Editing an antibody against a Bradyrhizobium helix-turn-helix protein

The starting design is an antibody Fv that sits across helices and connecting loops of its target, a helix-turn-helix domain-containing protein from Bradyrhizobium. All structures and outcomes here are computed predictions, plausible but never checked by experiment.

Target sequence: MDQQKLDRAIGRRLKTLRTQAGMTLNELAGRSGVSRAMIGRVERAQSSATAALLNKLCAALDVTLSDVVALAEKPPERLVRLGG

Starting design: VH: EVQLQESGPSLVKPSQTLSLTCSVTGDSVSEGLWSWIRKFPGNKLEYMGYIYLSGSTLYHPSLKSRISITRDTSKNQYYLQLNSVTTEDTATYYCASGWGIVWGAGTTVTVSS VL: DIVLTQSPATLSVTPGDSVSLSCRASQSISSWLHWYQQKSHESPRLLIKYATTLESGIPSRFSGSGSGTDFTLSINSVETEDFGMYFCQQVKTRLKTFGGGTKLEIK

Folding the sequences together gives this model.
Amino acid sequence: MDQQKLDRAIGRRLKTLRTQAGMTLNELAGRSGVSRAMIGRVERAQSSATAALLNKLCAALDVTLSDVVALAEKPPERLVRLGG
Amino acid sequence: EVQLQESGPSLVKPSQTLSLTCSVTGDSVSEGLWSWIRKFPGNKLEYMGYIYLSGSTLYHPSLKSRISITRDTSKNQYYLQLNSVTTEDTATYYCASGWGIVWGAGTTVTVSS
Amino acid sequence: DIVLTQSPATLSVTPGDSVSLSCRASQSISSWLHWYQQKSHESPRLLIKYATTLESGIPSRFSGSGSGTDFTLSINSVETEDFGMYFCQQVKTRLKTFGGGTKLEIK
């Protein structure tokens, strides 16, 4: 997987989920404990999100990490078996 | 400018399955979170459940034995199935983006013999 | 589950009056509450997000306040187009719930 392509997909999905939740960047920052500036950079794919940062954002958006990173692309075989 | 429109039967008999379609324009059902909400006679609203961008679902506990929410990303639609309906399922059914930020027009379904 | 209790059930007013509608949560939901208006034969319309944030396109005569368990929707100088149902919704928990509604009607 191209890291820039993954970063763009994650950023787009986080922005979509945030706007569907009716949150401004400031509101998501307050609820997640992630700075407004960092959320903005992640949404624009100007920074790669760590798993820890994504977990904070996902908790505030009431979604799972796998919901945000689930792309049409398949993960490596061993990762696919984690949930079942 | 996301728009949602429900379609399906207006009359369903008890014990049958209620099947509804939500057609979405202005955004992709493969992205984000999409929900079904219903309004009973007497103006009570109930959040029935939703489907995530991953395809995972969450359902109201009282409905989880009877409800299924699915999607067809090639048609940009998502669906509600509610099995074994009774007259208590008579309601106006809405599809909505996210937790209810944008709502469809609603479709009234009567369950009657 | 979080129960939202709206009061009063019905509020009869004359256009030009200012009113307040109450929503109480059975446990704290911080500011995780939305307000909707629904007129006859229409879908719900979002008015206020997260207790206090006015949705784009909603007249400034609407405002929201409160946090924790007690929330208020205020309408300054009710207009004839404001009559209808008003619902609160909590969005703190995974299962979102609605209040029972307040009907705003002409006196």

Binder residues carry H: for heavy chain or L: for light chain, and target residues have no prefix. Numbering runs sequentially along each chain.

H:W99 rests against A21, L61 and D62, with H:Y50, L:R94 and L:K96 providing polar partners for the acidic D62. H:Y52, H:L53 and H:S54 gather around D67, and H:E31 pairs with R12. L:W32 and L:Y50 both lie against M23 and R31. Each candidate is made from the template, the best design so far.

Q: What happens when H:L33R, H:G98Q and H:I101V are made together?

A: The candidate scores far below the template and is dropped. All three original residues lie by Q20, which H:L33 hydrogen-bonds through its backbone. The edited binder cannot be placed reliably, and no single edit can be blamed.

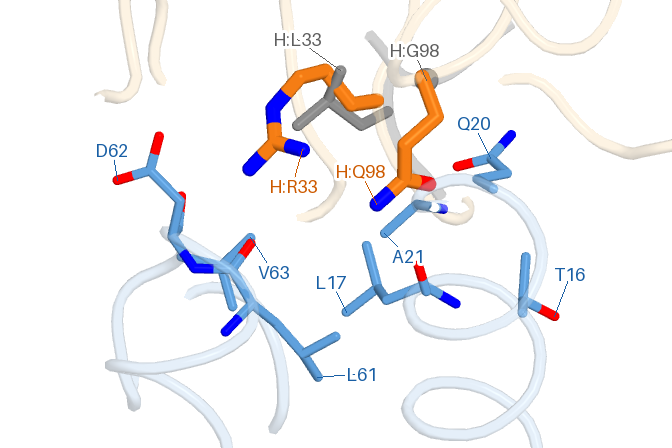
H:L33R and H:G98Q overlaid on the template's pose near Q20, A21 and D62, with old side chains gray, new ones orange and target residues blue. In every panel, a dashed line is a polar contact in that particular model; only those that persist from model to model count as bonds in the text.

Q: What does H:I101F do alone?

A: It scores about level, so the template stays. Isoleucine touches Q20 and A21, while phenylalanine touches Q20 and G22, apparently an even trade.

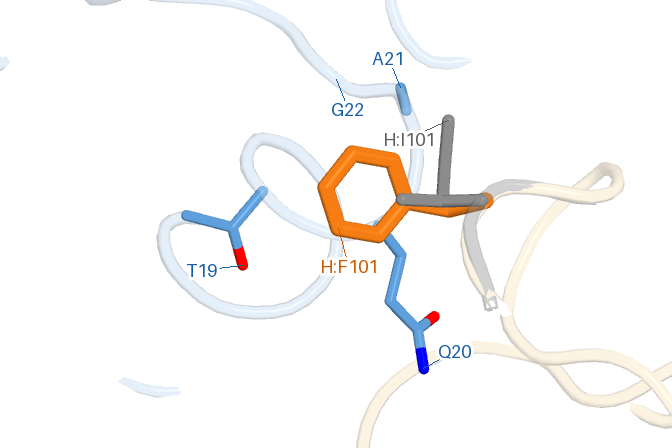
H:I101F beside Q20, A21 and G22.

Q: How does a candidate with H:G32R, L:S31L and L:Y50L fare?

A: It scores below the template and is set aside. H:G32 grazes T16, L17 and Q20, L:S31 hydrogen-bonds to R31, and L:Y50 to the backbone of A21. Leucine side chains cannot make such bonds, but the new pose is uncertain and the edits' effects cannot be separated.

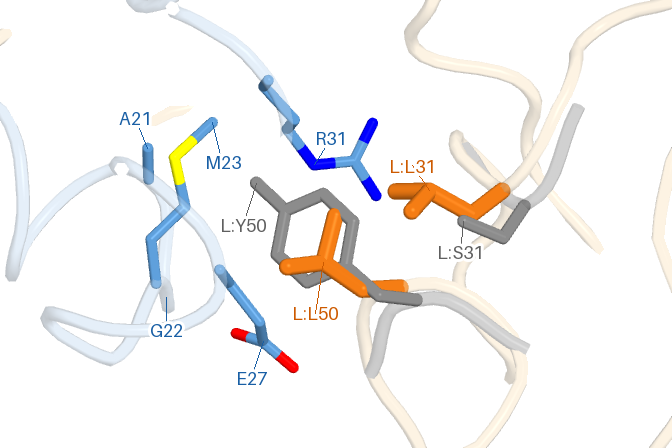
L:Y50L and L:S31L overlaid on the template's pose near A21, M23 and R31.

Q: What follows from removing a hydroxyl with H:S56A?

A: Little change is expected, and the edit is not kept. Serine only brushes D67, and alanine has no lasting contact. The binder shifts and L:Y50 stops resting against A21, at no evident net cost.

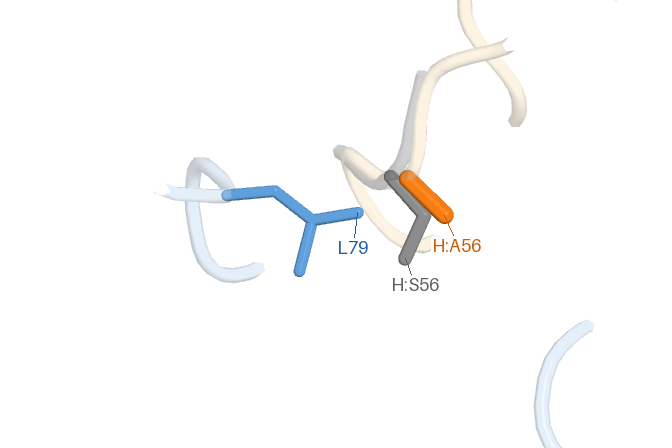
H:S56A with target L79, the earlier binder overlaid on the new pose.

Q: What about L:Y50D?

A: It is expected to hurt greatly, so tyrosine stays. Besides bonding to the A21 backbone, tyrosine covers A21, G22, M23 and R31. With aspartate there is no dependable pose, probably because a short, charged side chain cannot replace that broad ring.

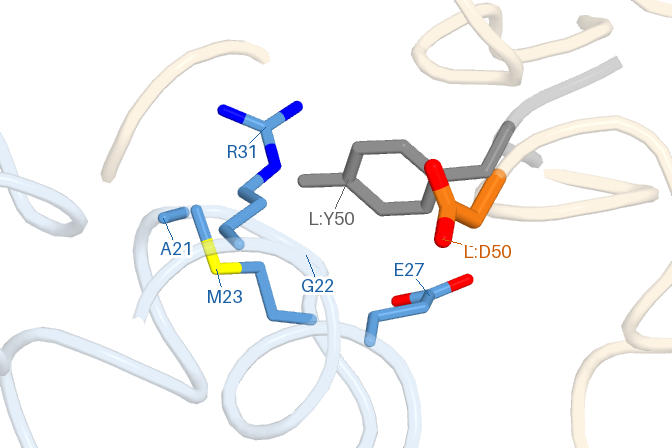
L:Y50D with A21, M23, E27 and R31.

Q: How do H:G32Y, H:L53F and L:R94F work out together?

A: They score far below the template and are discarded. They add bulk beside T16, L17 and Q20, reshape the side chain lying against R13 and D67, and remove a salt bridge to D62. Any of these could matter, and the candidate's placement is unresolved.

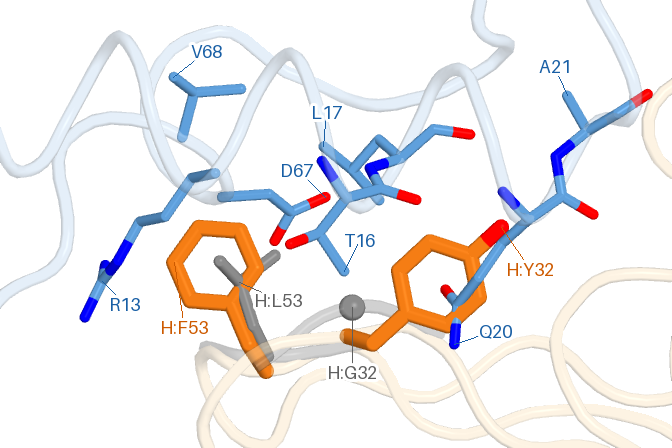
H:L53F and H:G32Y overlaid on the template's pose near R13, L17, Q20 and D67.

Q: What does H:S54K bring?

A: It scores above the template and takes its place. Serine hydrogen-bonds to D67, whereas lysine reaches along A70 and A72, forms a salt bridge with E73 and bonds backbone to backbone with K74. As the binder shifts, H:Y52 and H:S56 take up hydrogen bonds to D67, and H:L53 meets V68. These gains seem to outweigh the lysine's closeness to the positive R13 and the loss of the bond from L:S31 to R31.

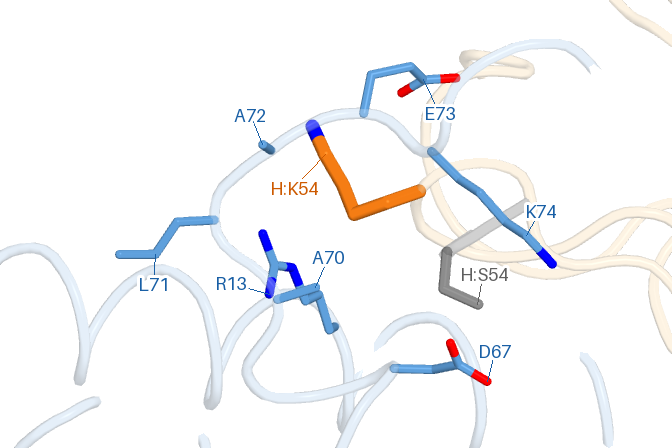
H:S54K with R13, D67, E73 and K74.

Q: On this template, what does L:Y50E do?

A: The candidate scores far below it and is dropped. Tyrosine here bonds to the A21 backbone and leans on M23, while glutamate yields no trustworthy pose. Though longer than aspartate, it still lacks the ring, and nearby E27 may repel it.

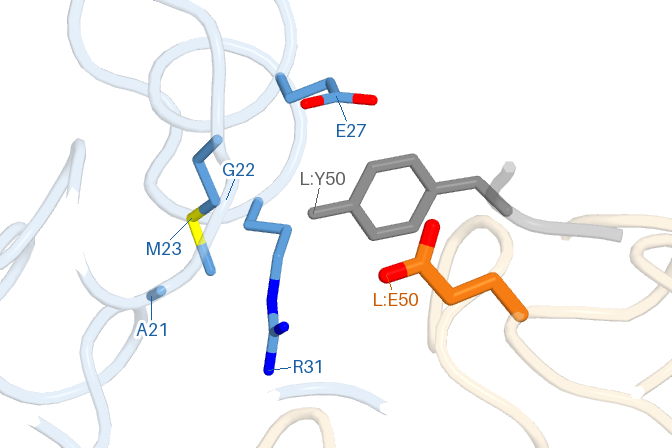
L:Y50E with A21, M23 and E27.

Q: And H:G32S?

A: This is expected to hurt badly, so glycine remains. It lies just within reach of T16, L17 and Q20, and with serine the binder's position becomes unclear. The loop may need glycine's tiny size or its backbone freedom, though the contacts do not settle this.

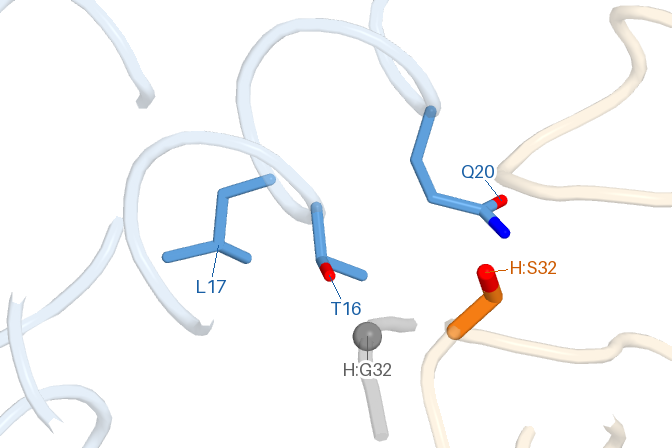
H:G32S beside T16, L17 and Q20.

Q: What comes of combining H:K54S, H:S56G and L:T53R?

A: The candidate scores far above the template, and all three edits carry forward. The restored H:S54 gives up E73, regains its hydrogen bond to D67 and removes a positive charge from beside R13. H:G56 loses the serine's bond to D67. Where L:T53 only skims E27, arginine forms a salt bridge with it and bonds to the G22 backbone.

Elsewhere, H:W99 and the backbone of L:K92 engage R31, while the H:Y52 bond to D67, the L:K49 bond to G22 and the H:L53 contact with V68 disappear. The arginine's reach and charge offer a plausible explanation, but its share of the gain is not isolated.

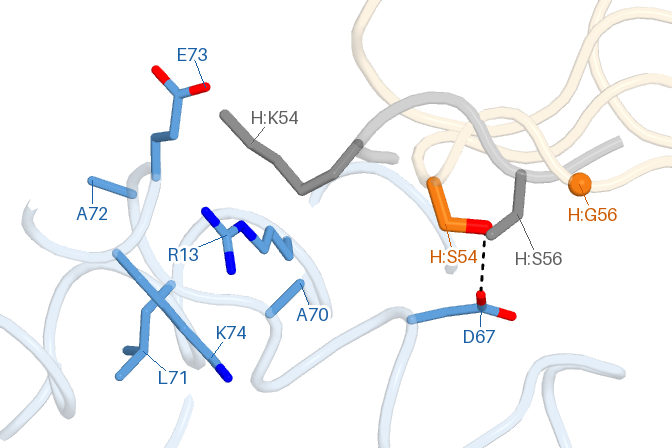
H:K54S and H:S56G with R13, D67 and E73.

Q: How does H:G98E compare?

A: It scores far below the new template and is not kept. Glycine makes only faint contact with Q20, and the glutamate candidate has no reliable placement. One possibility is that the charge enters a sheltered spot with no partner to balance it.

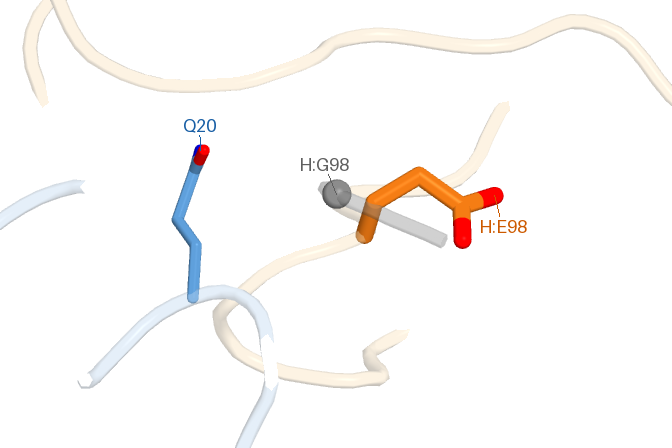
H:G98E overlaid on the template's pose near Q20.

Q: What is the effect of L:K92Y?

A: It is expected to make little difference, and the template stands. Lysine bonds to R31 through its backbone, while tyrosine only brushes R31. Neither that bond nor the lysine's charge appears essential.

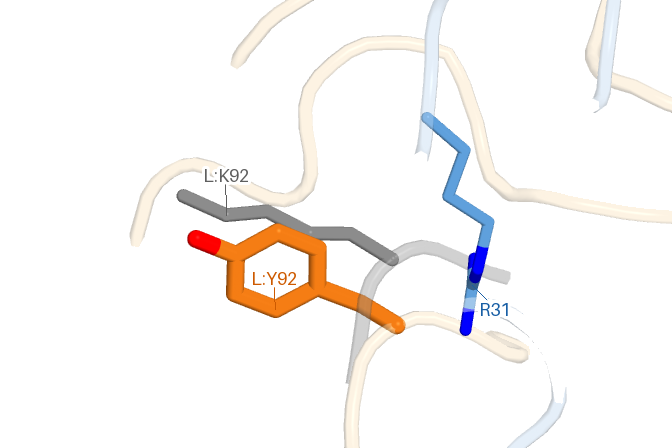
L:K92Y beside R31.

Q: Where does H:G98D land?

A: It scores far below the template, which is retained. Glycine's light touch on Q20 gives way to an uncertain pose. Acids of both lengths fare poorly, suggesting that negative charge is unwelcome here.

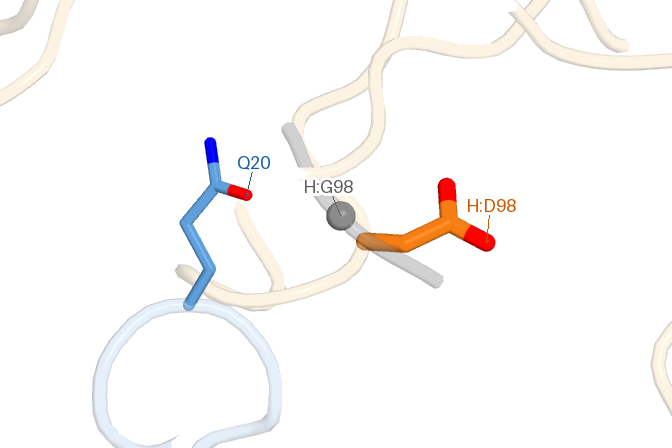
H:G98D overlaid on the template's pose near Q20.

Q: What happens with L:W32Q, L:Y50K and L:R94Y?

A: Together they are expected to hurt severely, and none is kept. In the template, L:W32 lies against R31, L:Y50 holds A21, M23 and E27, and L:R94 bonds to the D62 backbone. The candidate cannot be positioned with confidence. Losing the rings, the arginine or both could be responsible.

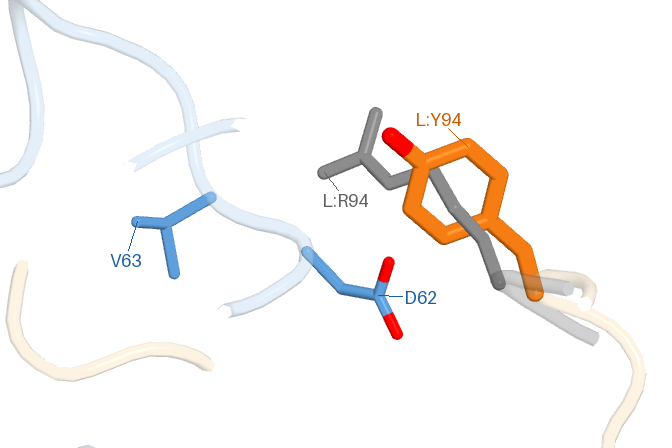
L:R94Y overlaid on the template's pose near D62 and V63.

Q: How does H:G98I fare?

A: It is expected to help, and the candidate becomes the template. Glycine grazes Q20 and isoleucine merely grazes D62, so direct contact explains little. The binder shifts, however: H:E31 switches its salt bridge from R12 to R13 and bonds to Q20 through its backbone, H:L33 trades its Q20 bond for contact with V63, and H:I101 leaves A21. The position evidently accepts bulk, so the acids' trouble more likely lies in charge or polarity.

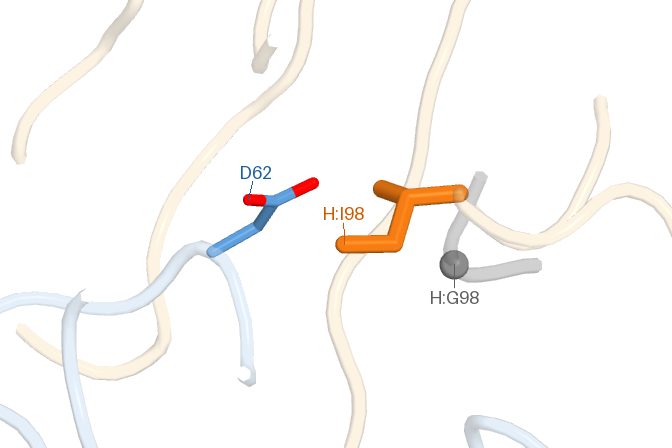
H:G98I near D62, the earlier binder overlaid on the new pose.

This last template is the best design overall and scores far above the start. It carries H:S56G, H:G98I and L:T53R, with H:S54 back to its original serine.

Final design: VH: EVQLQESGPSLVKPSQTLSLTCSVTGDSVSEGLWSWIRKFPGNKLEYMGYIYLSGGTLYHPSLKSRISITRDTSKNQYYLQLNSVTTEDTATYYCASIWGIVWGAGTTVTVSS VL: DIVLTQSPATLSVTPGDSVSLSCRASQSISSWLHWYQQKSHESPRLLIKYATRLESGIPSRFSGSGSGTDFTLSINSVETEDFGMYFCQQVKTRLKTFGGGTKLEIK

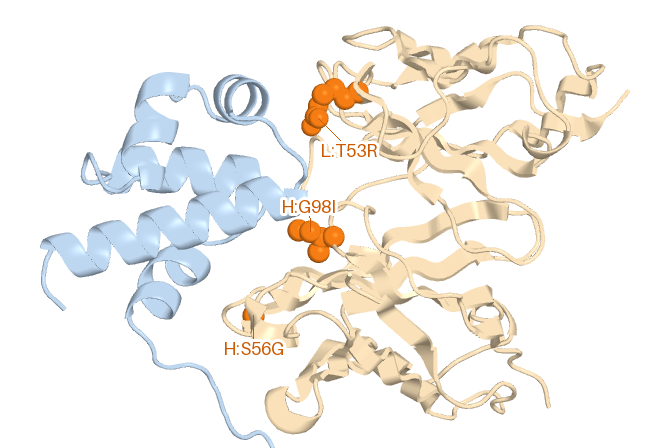
The final complex, with the target pale blue, the binder pale orange and side chains that differ from the start as orange spheres.

For this target, the predictions favor aromatic contact surrounded by complementary charges. H:W99 covers A21, M23, L61 and D62, L:W32 lies against E27 and R31, and L:Y50 rests on M23 and E27 while bonding to the A21 backbone. Of these rings, only L:Y50 is probed by single edits. Positive side chains meet the target's acids, L:R53 at E27 and L:R94 and L:K96 at D62, while the acidic H:E31 meets R13. Around D67, the favored design offers H:Y52 and H:L53 for close contact and H:S54 for hydrogen bonding.

The predictions also favor keeping H:G32 as glycine and placing the nonpolar isoleucine at H:98, although neither makes much direct contact. H:101, H:56 and L:92 appear more tolerant. The changes to avoid are acids at L:50 or H:98, a side chain at H:32 and, less certainly, combinations that strip the light chain of its interface rings or its arginine beside D62.